Engineer: The target is an extracellular membrane CFEM domain-containing protein from sordariomyceta, possibly just one domain of it.

Target sequence: MKFIYFGILLAATTAYACGDNAYRCKNPDKSVSEEWDATHKICNNLKEDDCYCSHWAEYYCDPYGDNIQKFKDQCEDQGENWYWNEC

Starting antibody Fv: VH: QVQLVQSGAEVKKPGSSVKVSCKASGYTFTDYPISWVRQAPGQGLEYLGIINLENLRTNYNEKFKGRVTITADKSTSTAYMELSSLRSEDTAVYYCARWFESESPKVDKSDVWGQGTMVTVSS VL: DVVMTQSPLSLPVTLGQPASISCRSSQSLSRSNGNDSLYWFQQRPGQSPRRLIYKASNLDSGVPDRFSGSGSGTDFTLKISRVEAEDVGVYYCMQRHDGPDTFGQGTKLEIK

Computed backbone of the complex, before any changes:
């Protein structure tokens, strides 16, 4: 789907600083961009927010409750060599 | 073998800038961030900042924000730290380091440090 | 910034005897997931630092098992069960919980 400008500027959302339970999908065979695409897709599907992790200078998912384990599981379910890391 | 090799010692005047290089070898440069830490003579360690080497985002210790700039060149697998407006108290050994931690048993968690670069700021 | 306070600052030890180094933080380093963001580093004379312990109690790869870390919250301890000549150096704790990473002042371990 092409990005089409509709004459309305969308408000930019700014990621807040990560807390204690922020996670990111990781794969040593993938780029940081590919890891983020996986992280962001899973995070959005769980209806959770992004946050910025200053410890690693990177964006993470900030899941809550049962979604913490669901995020971790869905990272690993993507296939061989997928895991997760915490902020 | 995984290695970080830093540029040589520097002697600088107050008010000038220094740029220290940190060349990585033996691994995929963009897979790990690089942090910078310094150690003044006879003193402990002090964190300067970090760079994510895929996206080149940085985070700096606020104490040095405005004076420290961390950059990288992916084509040469080299990270750089530049410190401006030098003062005598900036005299220190500057280290680059790659370290990583994970809860996963699938990931090598070894740290790697450069050999250090002595920067002397003399008035 | 989180202040990290080590004791003792100087630690003479007889070869083969245990050693213990204390680290206290100005605020809790405990995360809600149960981990403590506390790290231990060793710097041998004339060398770069080397991480020994991550997240308070986990040994890094290649670190001898005579080293151990314990504690939580604000109080942490590094122990060496039997000191060897190669253990001479300065030991630092570091926190990675809040603000910039900050280190303790260091503990210089020497053989008596």
């Amino acid at each position: 789907m092409k990005f089409i400008y509709f004459g309305i500027l969308l408000a930019a959302t700014t990621a807040y600083a990560c807390g204690d339970n922020a996670y990111r999908c990781k794969n040593p065979d993938k780029s940081v961009s590919e890891e983020w695409d996986a992280t962001h897709k899973i995070c959005n599907n769980l209806k959770e927010d992004d946050c910025y992790c200053s410890h690693w200078a990177e964006y993470y998912c900030d899941p809550y409750g049962d979604n913490i384990q669901k995020f971790k599981d869905q990272c690993e379910d993507q296939g061989e060599n997928w895991y997760w890391n915490e902020c | 073998q995984v290695q970080l090799v830093q540029s040589g010692a520097e002697v600088k005047k107050p008010g000038s800038s220094v740029k220290v290089s940190c060349k990585a070898s033996g691994y995929t440069f963009t897979d790990y961030p690089i942090s910078w830490v310094r150690q003044a003579p006879g003193q402990g360690l002090e964190y300067l900042g970090i760079i994510n080497l895929e996206n080149l985002r940085t985070n700096y210790n606020e104490k040095f924000k405005g004076r420290v700039t961390i950059t990288a060149d992916k084509s040469t697998s080299t990270a750089y730290m530049e410190l401006s407006s030098l003062r005598s108290e900036d005299t220190a050994v500057y280290y680059c380091a790659r370290w990583f931690e994970s809860e996963s048993p699938k990931v090598d968690k070894s740290d790697v440090w450069g050999q250090g670069t002595m920067v002397t700021v003399s008035s | 910034d989180v202040v990290m306070t080590q004791s003792p600052l100087s630690l003479p030890v007889t070869l083969g005897q245990p050693a213990s180094i204390s680290c206290r933080s100005s605020q809790s380093l405990s995360r809600s997931n149960g981990n403590d963001s506390l790290y231990w580093f060793q710097q041998r004379p004339g060398q770069s630092p080397r991480r020994l312990i991550y997240k308070a109690s986990n040994l890094d790869s290649g670190v001898p098992d005579r080293f151990s870390g314990s504690g939580s919250g604000t109080d942490f301890t590094l122990k060496i069960s039997r000191v060897e000549a190669e253990d001479v150096g300065v030991y630092y704790c570091m926190q990675r919980h809040d603000g910039p990473d900050t280190f303790g002042q260091g503990t210089k371990l020497e053989i008596k």

Analyst: Every structure, gain, loss and tie described here is a computed estimate, not a measurement.

Engineer: With each chain numbered sequentially, round one is heavy N52D in CDR-H2. How does it fare?

Analyst: It ranks lower than the starting design, which remains our template. Heavy N52 rests against target A57 and hydrogen-bonds to target E58. The mutant has no reliably predicted pose, so its contacts are unknown. Aspartate cannot donate that hydrogen bond, however, and its negative charge probably suits the neighbouring glutamate poorly.

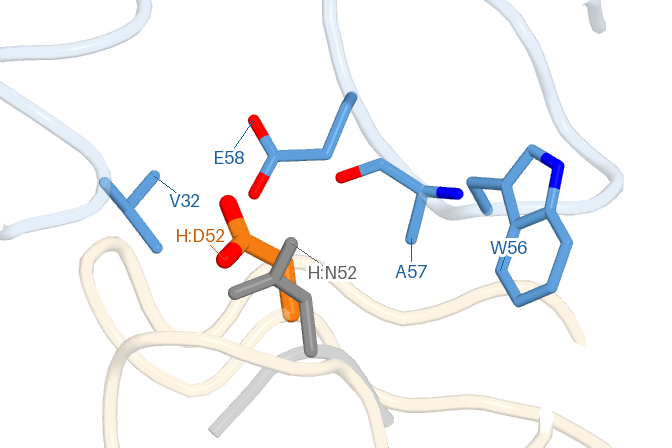
Heavy N52D near target V32, W56, A57 and E58, with the old side chain gray, the new one orange and target residues blue. Only one of the repeated predictions is pictured each time, with dashes for its possible hydrogen bonds; a bond that most other predictions lack is treated as absent in the text.

Engineer: What does heavy D31K do in CDR-H1?

Analyst: It is predicted to bind far better and becomes the template. The aspartate only grazes target P28. Lysine lies against that proline, hydrogen-bonds to the backbone of target N27 and K30, and forms a salt bridge with target E35. Its reach and positive charge seem to outweigh the loss of a salt bridge between heavy R57 and target E58.

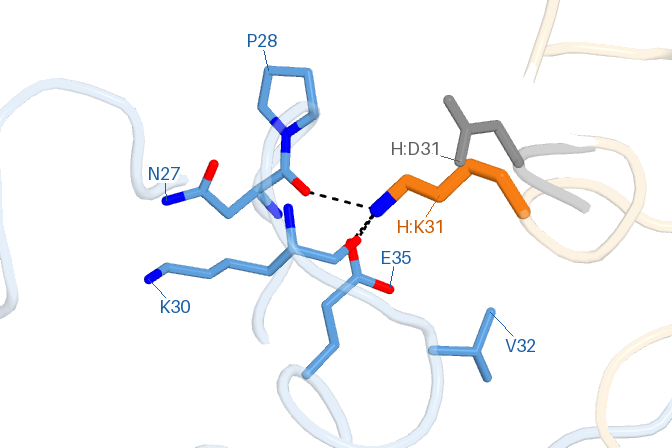
Heavy D31K with target N27, P28, K30, V32 and E35.

Engineer: Round three pairs light R31K with light N35K, both in CDR-L1. What happens?

Analyst: The pair underperforms badly in silico and is dropped. Light K31 keeps the contact with target D20 and the salt bridge to target E86, but loses arginine's hydrogen bonds to the target backbone at D20 and C87. Light K35 swaps a hydrogen bond to target E86 for a salt bridge, while light K55 and R96 lose packing on target E86 and W56, respectively. Neither mutation can be blamed alone.

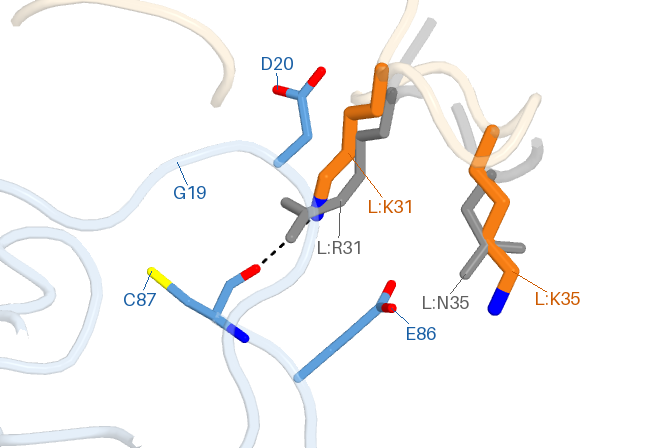
Light R31K and N35K with target G19, D20, E86 and C87.

Engineer: And heavy K31Y together with light N35Y?

Analyst: That design ranks far lower, so the template stands. It removes the lysine that pairs with target E35 and the asparagine that hydrogen-bonds to target E86. Bulky rings may fit these polar sites poorly, but there is no trustworthy pose to check, and the two effects cannot be separated.

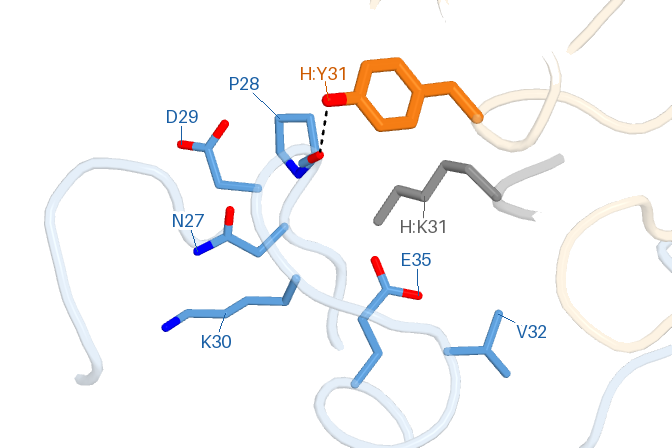
Heavy K31Y with target N27, P28, D29, K30, V32 and E35.

Engineer: How about heavy E54I in CDR-H2?

Analyst: It is predicted to bind much worse and is set aside. In the template, heavy E54 leans on target V32 and hydrogen-bonds to target S33. Isoleucine might look like a natural partner for valine, yet the mutant cannot be placed with confidence. I infer that this position needs something a purely hydrophobic side chain lacks, perhaps the negative charge.

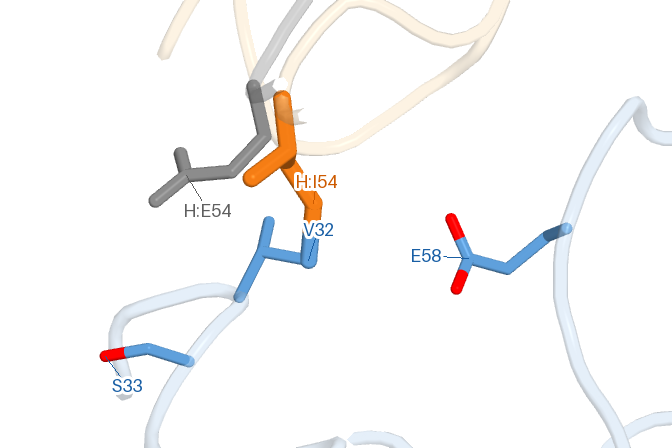
Heavy E54I with target V32, S33 and E58.

Engineer: Round six is light R96A in CDR-L3. What is the result?

Analyst: It ranks far below the template, so arginine stays. Light R96 packs against target H55 and W56, whereas alanine just brushes the histidine. Heavy E101 also loses its backbone hydrogen bond to target N85, although heavy E54 gains a bond to the backbone of target S33. A methyl group is probably too small to cover the two rings.

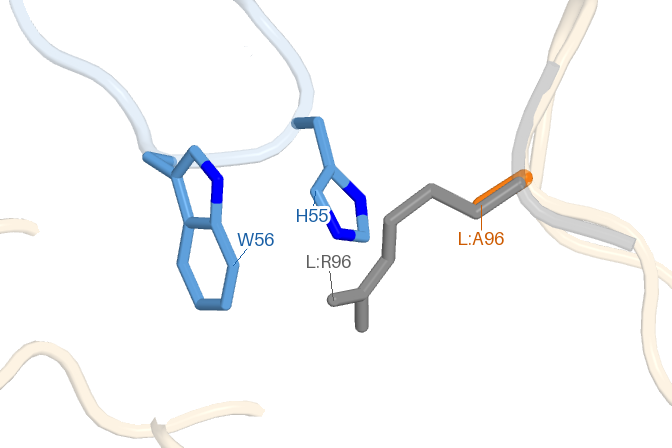
Light R96A with target H55 and W56.

Engineer: What about light N35A?

Analyst: It underperforms in silico and is not kept. Asparagine hydrogen-bonds to target E86, which alanine hardly reaches. Light K55 also stops packing against that glutamate, and heavy N59 loses a hydrogen bond to target Y52. This suggests that a polar contact from light position 35 helps hold target E86 in place.

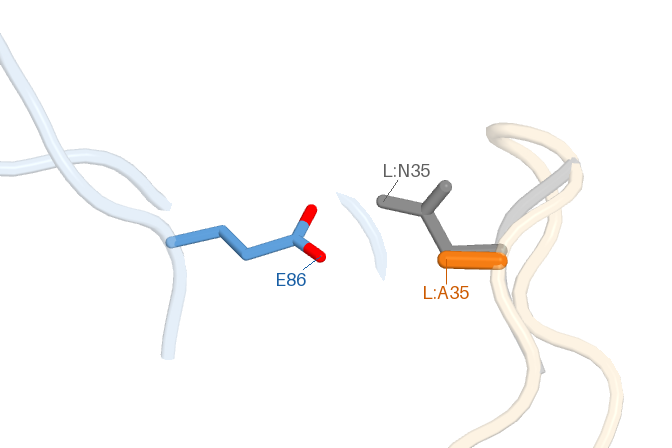
Light N35A with target E86.

Engineer: Round eight is heavy E54D. How does it compare?

Analyst: It ranks about level, leaving the template unchanged. The shorter aspartate still sits against target V32 but makes no hydrogen bond to target S33. That bond therefore looks dispensable, at least while the side chain remains acidic.

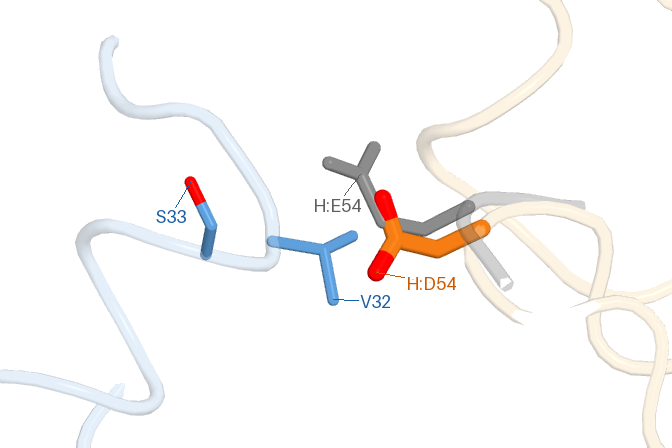
Heavy E54D with target V32 and S33.

Engineer: What comes of heavy S102D in CDR-H3?

Analyst: It outperforms the template in silico and replaces it. Serine only skims target Y83 and N85, and aspartate has no consistent target contact. Heavy K106 gains packing on target P28, but heavy E101 loses its backbone bond to target N85, and heavy E103 and V107 lose packing on target W84 and Y83, respectively. These contacts do not explain the gain.

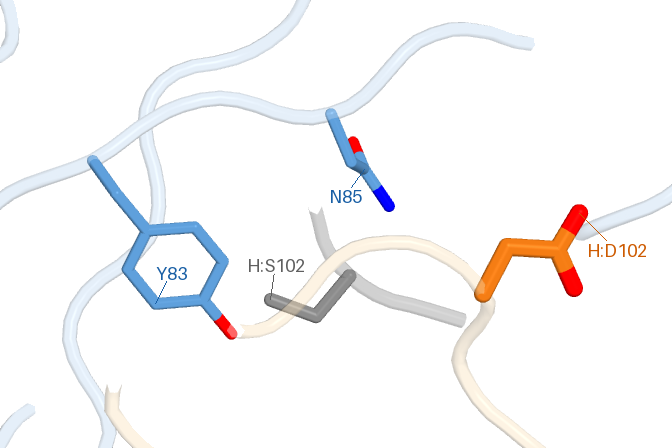
Heavy S102D with target Y83 and N85.

Engineer: And its neighbour, with heavy E101P?

Analyst: Predicted binding is about the same, and glutamate is retained. In this template, heavy E101 hydrogen-bonds to target Y83, while proline instead nestles against target W56 and N85. The added packing may roughly repay the lost polar contact.

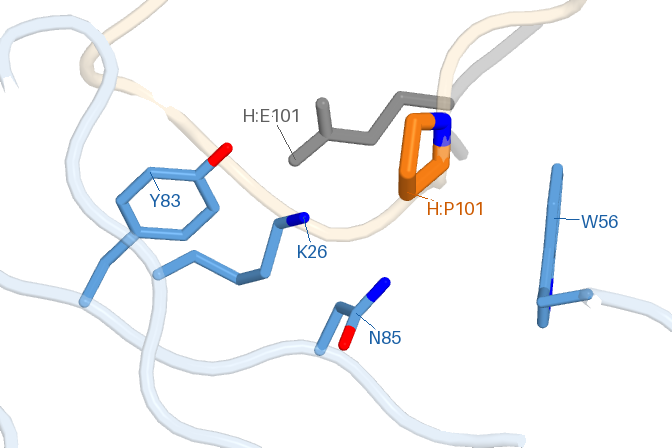
Heavy E101P with target K26, W56, Y83 and N85.

Engineer: Round eleven is light N35R. Where does it land?

Analyst: It roughly ties in silico, so the template keeps asparagine. Arginine turns the hydrogen bond with target E86 into a salt bridge. Meanwhile, light N33 loses its hydrogen bond to target Y23, light K55 its packing on target E86, and heavy K106 its packing on target P28. Those losses may cancel any benefit from the new charge pair.

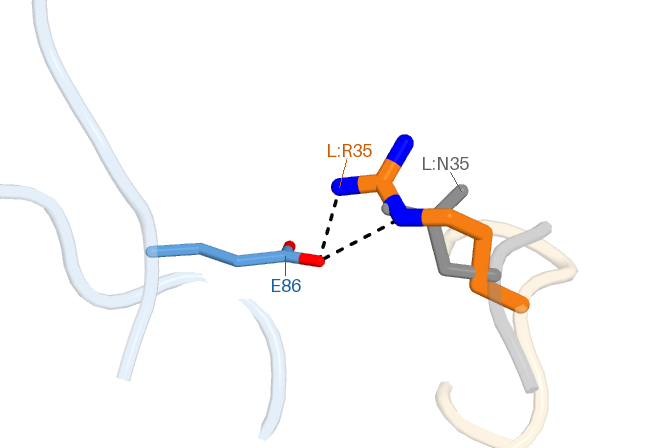
Light N35R with target E86.

Engineer: What happens with heavy K31I plus light G99Y in CDR-L3?

Analyst: Together they are predicted to bind far worse, and neither is carried forward. Isoleucine gives up lysine's hydrogen bonds and salt bridge, leaving a faint touch on target P28. Light Y99 adds packing on target S54 and H55. Elsewhere, new hydrogen bonds reach target H55 and E58, but light R31 loses its salt bridge to target E86. Removing the lysine is a plausible cost given round two, though this pair does not isolate it.

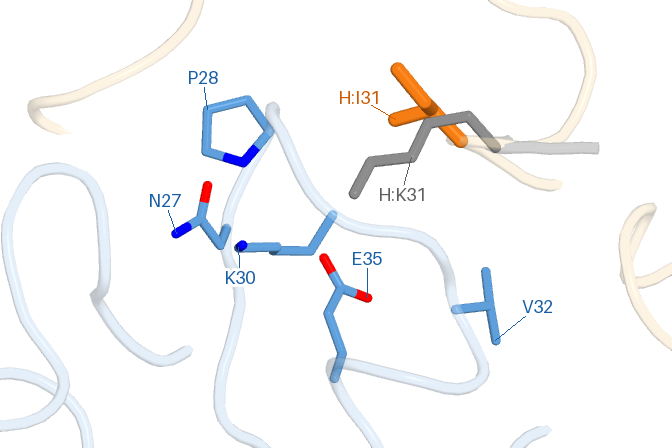
Heavy K31I with target N27, P28, K30, V32 and E35.

Engineer: How does heavy E54T do?

Analyst: It ranks lower and is discarded. Threonine keeps the contact with target V32 and loses the hydrogen bond to target S33. Aspartate does the same without penalty, so contacts alone do not account for the drop. Taken with isoleucine, these variants suggest a preference for negative charge here.

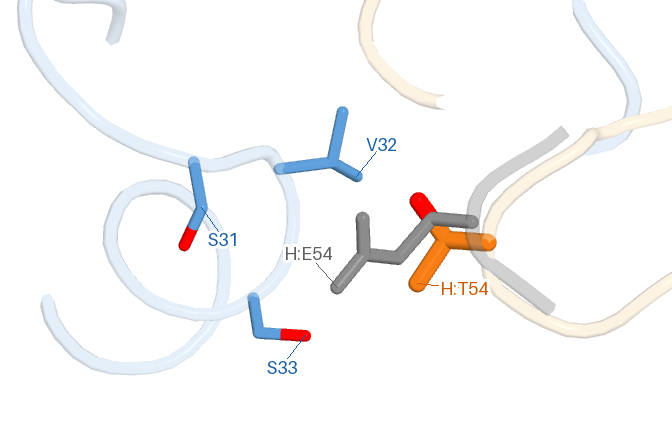
Heavy E54T with target S31, V32 and S33.

Engineer: Round fourteen combines heavy R57L in CDR-H2 with light R31K. What is the outcome?

Analyst: The combination ranks higher and becomes the template. Leucine stays against target Y59, giving up the packing on target Y52 and the salt bridge to target E58 that arginine makes in the preceding template. Light K31 retains packing on target D20, the salt bridge to target E86 and the bond to the backbone of target C87, but loses the D20 hydrogen bond and E86 packing. Heavy D102 now hydrogen-bonds to target Y83 and packs against it. Neither mutation earns sole credit, but light R31K is evidently tolerated in this company.

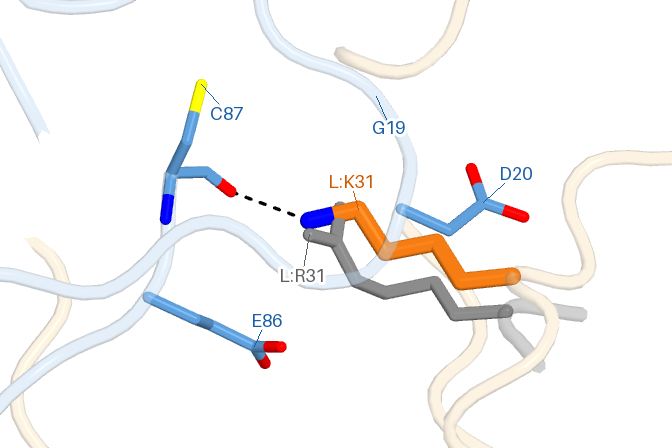
Light R31K with target G19, D20, E86 and C87.

Engineer: What about heavy I50F in CDR-H2 with light H97T in CDR-L3?

Analyst: They underperform by a wide margin in silico, and the template holds. Isoleucine contacts target W56, while phenylalanine spreads across target H55, W56 and A57. Light H97 only grazes target D20 and H55, while threonine bonds to that histidine through its own backbone. However, heavy E54, L57 and N59 lose interactions with target S33, Y59 and S54, respectively. The larger ring may displace CDR-H2, though the light mutation could also contribute.

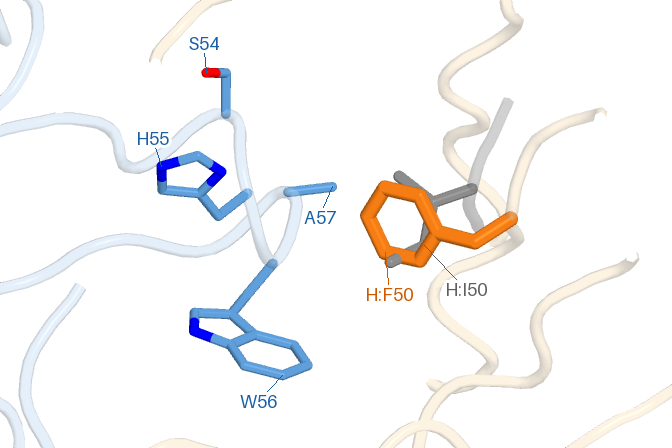
Heavy I50F with target S54, H55, W56 and A57.

Engineer: And light K31I?

Analyst: It is predicted to bind much worse, so lysine stays. Isoleucine still touches target D20 but cannot form the salt bridge to target E86 or the hydrogen bond to the backbone of target C87. Neighbouring light S32 also loses its backbone bond and packing with target D20. Packing alone seems a poor substitute for a charged tip.

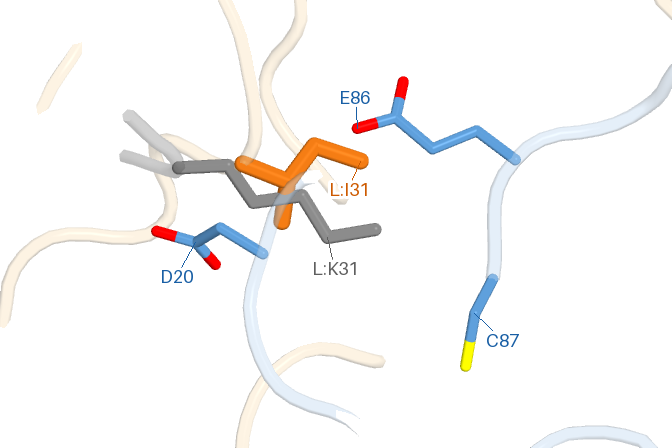
Light K31I with target D20, E86 and C87.

Engineer: Which design is best overall?

Analyst: The template from round fourteen, carrying heavy D31K, R57L and S102D with light R31K. It ranks far higher than the start, and its interface is confidently predicted.

Final sequence: VH: QVQLVQSGAEVKKPGSSVKVSCKASGYTFTKYPISWVRQAPGQGLEYLGIINLENLLTNYNEKFKGRVTITADKSTSTAYMELSSLRSEDTAVYYCARWFEDESPKVDKSDVWGQGTMVTVSS VL: DVVMTQSPLSLPVTLGQPASISCRSSQSLSKSNGNDSLYWFQQRPGQSPRRLIYKASNLDSGVPDRFSGSGSGTDFTLKISRVEAEDVGVYYCMQRHDGPDTFGQGTKLEIK

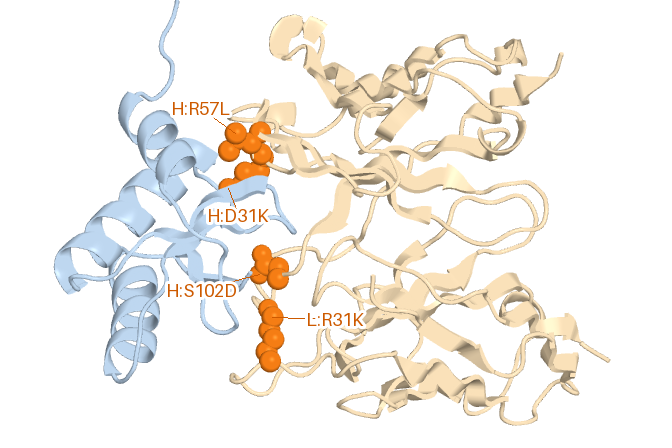
The whole final complex, with the target pale blue, the binder pale orange and side chains that differ from the start as orange spheres.

Engineer: So what does this target want from a binder?

Analyst: The predictions favor lysine at heavy 31, reaching target E35 and the nearby backbone, and a positive side chain at light 31 facing target E86. Light 35 suits asparagine or arginine, with no advantage from the extra charge. Around target H55 and W56, they favor keeping light R96 and, less certainly, heavy I50. Heavy 52 prefers asparagine to aspartate beside target E58, and heavy 54 prefers either acidic residue. Leucine is accepted at heavy 57, and aspartate is favored at heavy 102 for unclear reasons.

The predictions argue against replacing the charges at heavy 54 or either position 31 with hydrophobic groups, or trimming light 35 or 96 to alanine. Every design with an added aromatic ring also ranks far lower, although each carries a second mutation.